# Editing a minibinder against UPF0386 protein RSKD131_0371

Our target is the UPF0386 protein RSKD131_0371 from Cereibacter sphaeroides.

Target sequence: MNISRNEQRALHVLALGGRILHERDDRRKITAVTCVTREGMILSDFALETFLRLRRKRLIESRSGSPYCISKRGRLSVRAQLDNQGA

Starting minibinder: MSAKALAYKHFEEFLKRAPDKSRYSLNLYHDKKGKIKAFAFYYNDGSGDGPENYSIKKARELQ

Every structure and binding outcome here is computed from modelled complexes, not measured.

Mutant 1. His30→Phe/Ser47→Glu, applied to the starting binder, our first reference, yields a looser predicted binder. In the reference, His30 on the binder's first strand pairs backbone to backbone with target Ile42 and rests against target Ile42 and Ser44, while loop residue Ser47 grazes target Leu16. The mutant cannot be placed reliably on the target, so we cannot blame either edit. We keep neither.

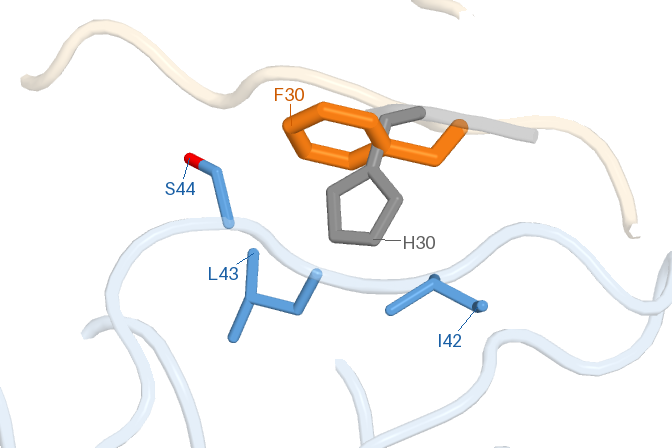
His30→Phe, with the old side chain in gray, the new one in orange, and target Ile42, Leu43 and Ser44 in blue. Each close-up shows one of several predicted models, with close polar atoms joined by dashes; the text counts only contacts that most of the models share.

Mutant 2. Next comes Tyr24→Asn, and predicted affinity improves. This first-strand position gives up a backbone hydrogen bond to target Arg5 and now only brushes it. The binder shifts: its Lys37 meets target Met41 and its Asn44 hydrogen-bonds to target His12, while its Asp45 leaves target Leu82. Perhaps the smaller side chain allows a better overall fit. This becomes the reference.

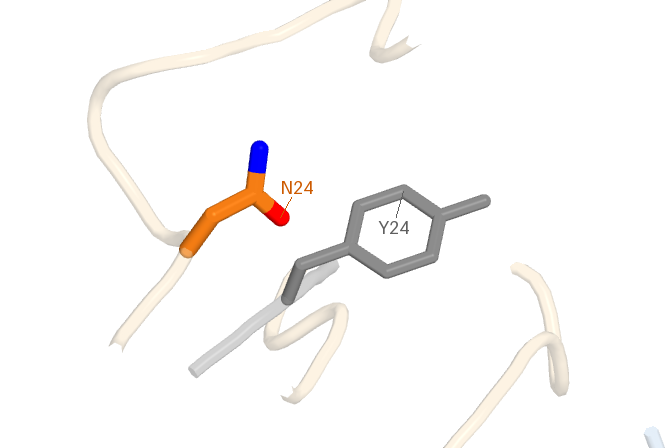
Tyr24→Asn, with no target residue near enough to draw.

Mutant 3. The Gly48→Thr/Gly50→Phe mutant's computed affinity probably stays level with the reference. Both edits lie on the third strand. Gly48 skims target Asp83 and Asn84, whereas Thr48 settles against target Ala15 and Leu16. Position 50 finds no steady partner either way. As the binder moves, it gains contacts with target Gln8 and Gln85 but loses hydrogen bonds to target Arg5 and Arg9, apparently an even trade. The reference stands.

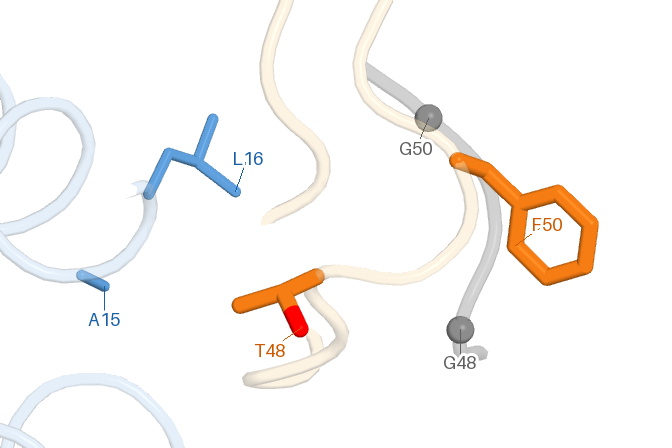
Gly48→Thr/Gly50→Phe near target Ala15 and Leu16, with the old binder overlaid on the new pose.

Mutant 4. Given Ser47→Gly, binding is expected to diminish. Neither residue holds a steady target contact from this loop. Elsewhere, binder Arg23 gains hydrogen bonds to target Gln8 and Gln81, but binder Ser22 and Asn44 lose theirs to target Arg5 and His12, respectively. Glycine may make the loop too flexible. We keep serine.

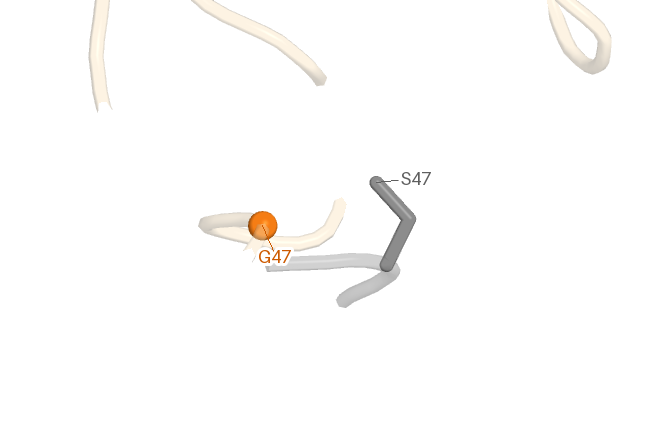
Ser47→Gly, with the old binder overlaid on the new pose and no target residue close enough to show.

Mutant 5. The Glu12→Asp/Asn44→Lys mutant performs worse than the reference in the predictions. Position 12, on the binder's helix, has no lasting target contact before or after. On the second strand, Asn44 hydrogen-bonds to target Gln8 and His12 and leans on target Leu82, while lysine merely grazes target Ala87. The shifted binder also loses hydrogen bonds to target Arg9. These losses may matter, but we cannot separate the edits, and both are dropped.

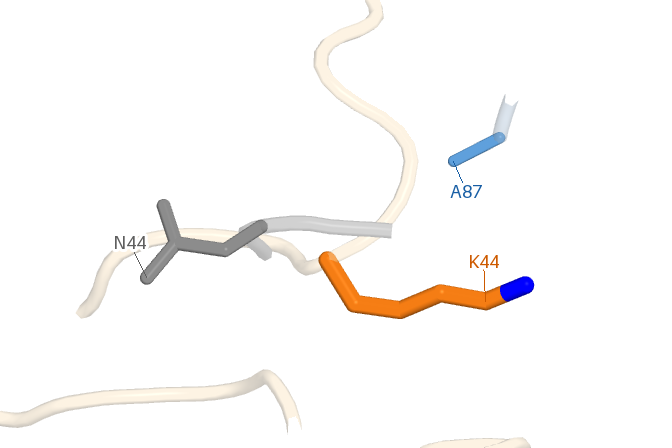
Asn44→Lys and target Ala87, with the old binder superimposed on the new pose.

Mutant 6. Ser22→Glu yields a binder predicted to be equivalent to the reference. This loop residue hydrogen-bonds to target Arg5 through its backbone, which glutamate also does, and no salt bridge appears. That may be why the side chain matters little, even though the pose shifts and other contacts are exchanged. Serine stays.

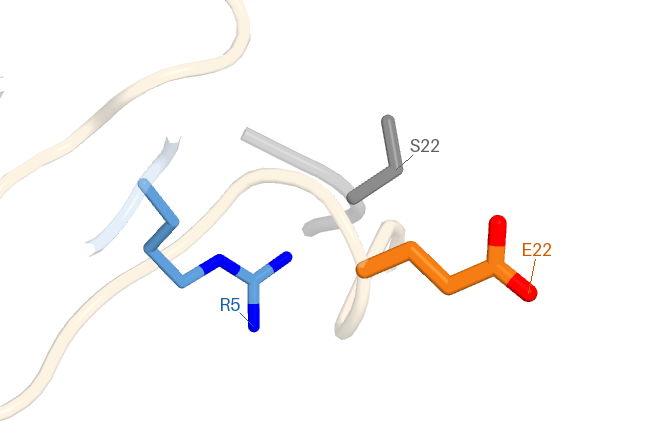
Ser22→Glu beside target Arg5.

Mutant 7. Now we have Gly48→Glu, and predicted affinity worsens slightly. Glycine lightly touches target Asp83 and Asn84, but glutamate has no steady partner, possibly because the aspartate repels its negative charge. Binder Tyr42 gains contacts with target Gln8 and Arg9, while binder Asn44 loses its hydrogen bond to target His12. We leave this edit behind.

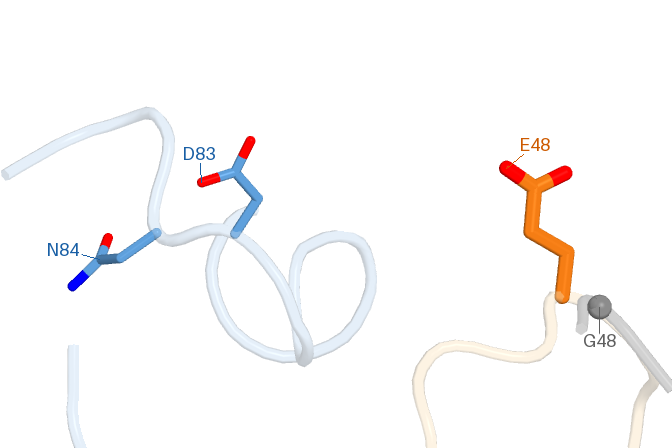
Gly48→Glu with target Asp83 and Asn84.

Mutant 8. The Leu28→Ile mutant's modelled affinity probably rises above the reference. This first-strand residue keeps its backbone hydrogen bonds to target Ser44 and now packs against that serine too. Isoleucine branches close to the backbone and generally suits strands, which may help alongside the added packing. This is our new reference.

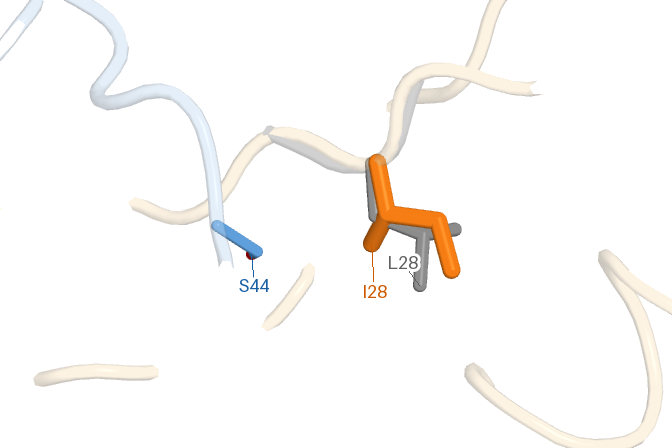
Leu28→Ile beside target Ser44.

Mutant 9. Given Ile28→Leu/Tyr42→Ile, binding is expected to improve. The restored leucine keeps the backbone pairing with target Ser44 but gives up the extra packing. On the second strand, binder position 42 lies against target His12 with either side chain. The pose adjusts: binder Asn27 gains a hydrogen bond to target Arg9 and binder Gly46 gains one to target His12, though binder His30 loses side-chain hydrogen bonds. Notice that this sequence differs from mutant 2 only by Tyr42→Ile, so that edit accounts for the gain over mutant 2, perhaps because a compact hydrophobic group fits better against the histidine. We carry both edits forward.

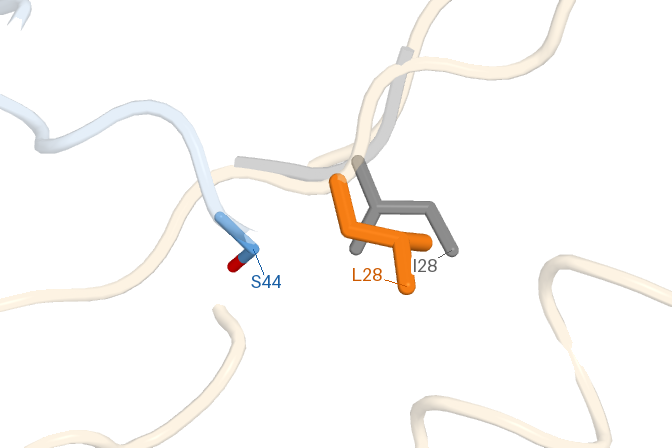
Ile28→Leu beside target Ser44.

Mutant 10. The Asn44→Leu mutant is predicted to perform worse than the reference. A backbone hydrogen bond to target Gln8 gives way to packing against it. The binder moves, its Gly46 loses the bond to target His12, and its Arg23 comes close to target Arg5. Bringing those positive charges together may be part of the cost. The reference is unchanged.

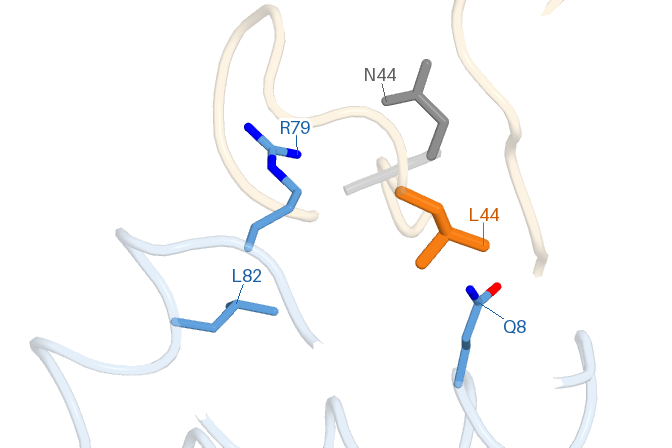
Asn44→Leu with target Gln8, Arg79 and Leu82.

Mutant 11. Asp49→Glu yields predicted binding on a level with the reference. On the third strand, aspartate skims target His12 and Leu16, and glutamate skims only the histidine. Keeping the charge at a lightly engaged position plausibly changes little. The bond from binder Gly46 to target His12 disappears here too, suggesting that it is dispensable. We retain aspartate.

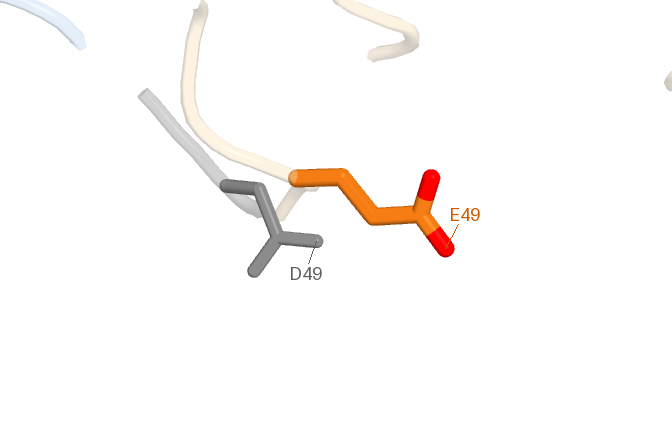
Asp49→Glu, with no target residue within drawing distance.

Mutant 12. We turn to His30→Phe/Gly50→Tyr, and computed affinity worsens. Phe30 preserves the backbone pairing with target Ile42 and the contact with target Ser44, but no longer packs against the isoleucine. Tyr50 reaches target Asn84, Gln85 and Ala87, where glycine only brushed target Leu16. The binder shifts and sheds hydrogen bonds to target Gln8 and His12. Both mutants containing Phe30 fare worse, which casts suspicion on it, although neither tests it alone. We discard the pair.

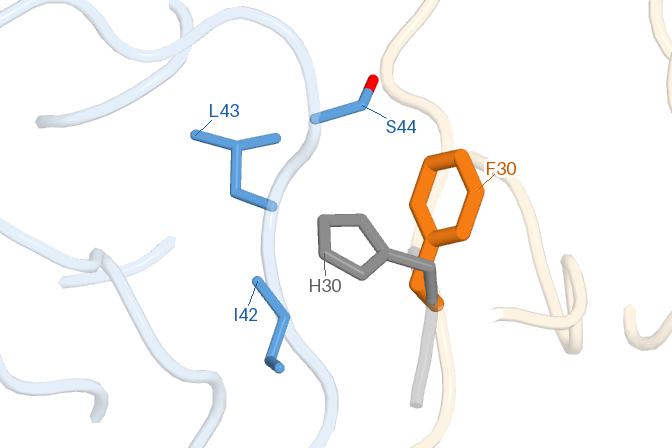
His30→Phe with target Ile42, Leu43 and Ser44.

Mutant 13. The Gly46→Tyr mutant's predicted affinity probably sinks below the reference. In place of glycine's backbone bond to target His12, tyrosine hydrogen-bonds to the backbone of target Leu76, Val78, Arg79 and Ala80 and packs into that region. Binder Asn44 loses its bond to target Gln8, but the contacts alone do not explain the result. Possibly this loop needs a backbone shape that glycine adopts more easily. Glycine stays.

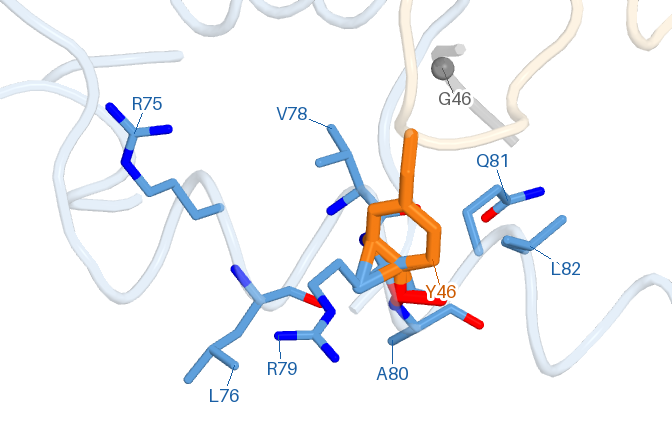
Gly46→Tyr and target residues Arg75 through Leu82, with the old binder overlaid on the new pose.

Mutant 14. Given Asn44→Lys/Pro51→Ser, the expectation is improved binding. Position 44 loses its backbone bond to target Gln8 and has no steady partner. On the third strand, Pro51 rests on target Thr37 and Met41, whereas Ser51 lightly touches target His12, Gln81, Asp83 and Asn84. In the shifted pose, binder Ile42 gains packing with target Gln8, and binder Asp49 with target Val78. Removing proline may free the strand to pair with the target, but neither edit is tested alone. We adopt both.

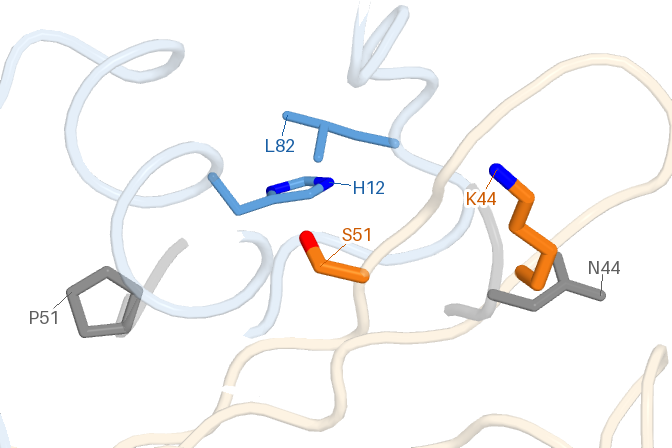
Asn44→Lys/Pro51→Ser with target His12 and Leu82, the old binder superimposed on the new pose.

Mutant 14 is our best design, carrying Tyr24→Asn/Tyr42→Ile/Asn44→Lys/Pro51→Ser. It ranks far above the start in the predictions, and its interface is modelled with confidence.

Final sequence: MSAKALAYKHFEEFLKRAPDKSRNSLNLYHDKKGKIKAFAFIYKDGSGDGSENYSIKKARELQ

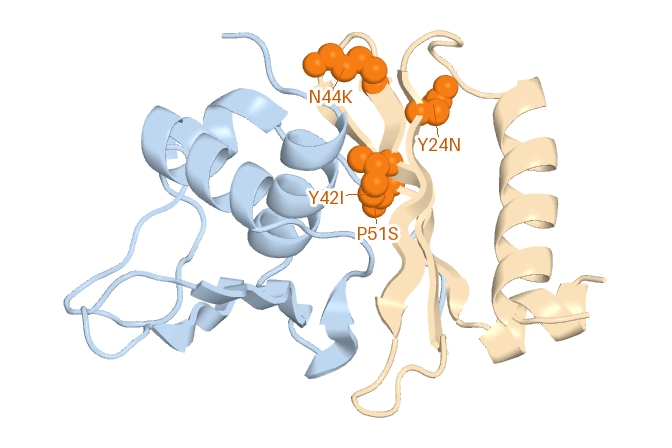
The whole final complex, with the target in pale blue, the binder in pale orange, and side chains that differ from the start as orange spheres.

So what does this target want? The predictions favor backbone pairing along two binder strands. On the first, Leu28 and His30 pair with target Ser44 and Ile42. On the third, Asp49 pairs with target Val78 and Gln81, and Asn53 with target Gly86.

Side chains fill in around that pairing. The binder's aromatic Tyr29 covers target Val13, Thr37, Met41 and Leu43, with its small Ala38 also against the methionine. Binder Arg23, Asn27 and Tyr43 supply hydrogen bonds to target Gln8, Arg9 and Asp83, respectively. None of these binder residues is varied, so their value is inferred from the structure.

Among the edited binder positions, the predictions favor asparagine over tyrosine at 24, an aliphatic side chain at 28, histidine retained at 30, and a compact hydrophobic residue at 42, facing target His12. Lys44 and Ser51 are supported only as a pair. The predictions argue against tyrosine at 46, glycine at 47, leucine at 44 and, mildly, glutamate at 48. Aromatics at 50 show no benefit in the combinations tried, a reminder that extra contacts do not by themselves make a better predicted binder.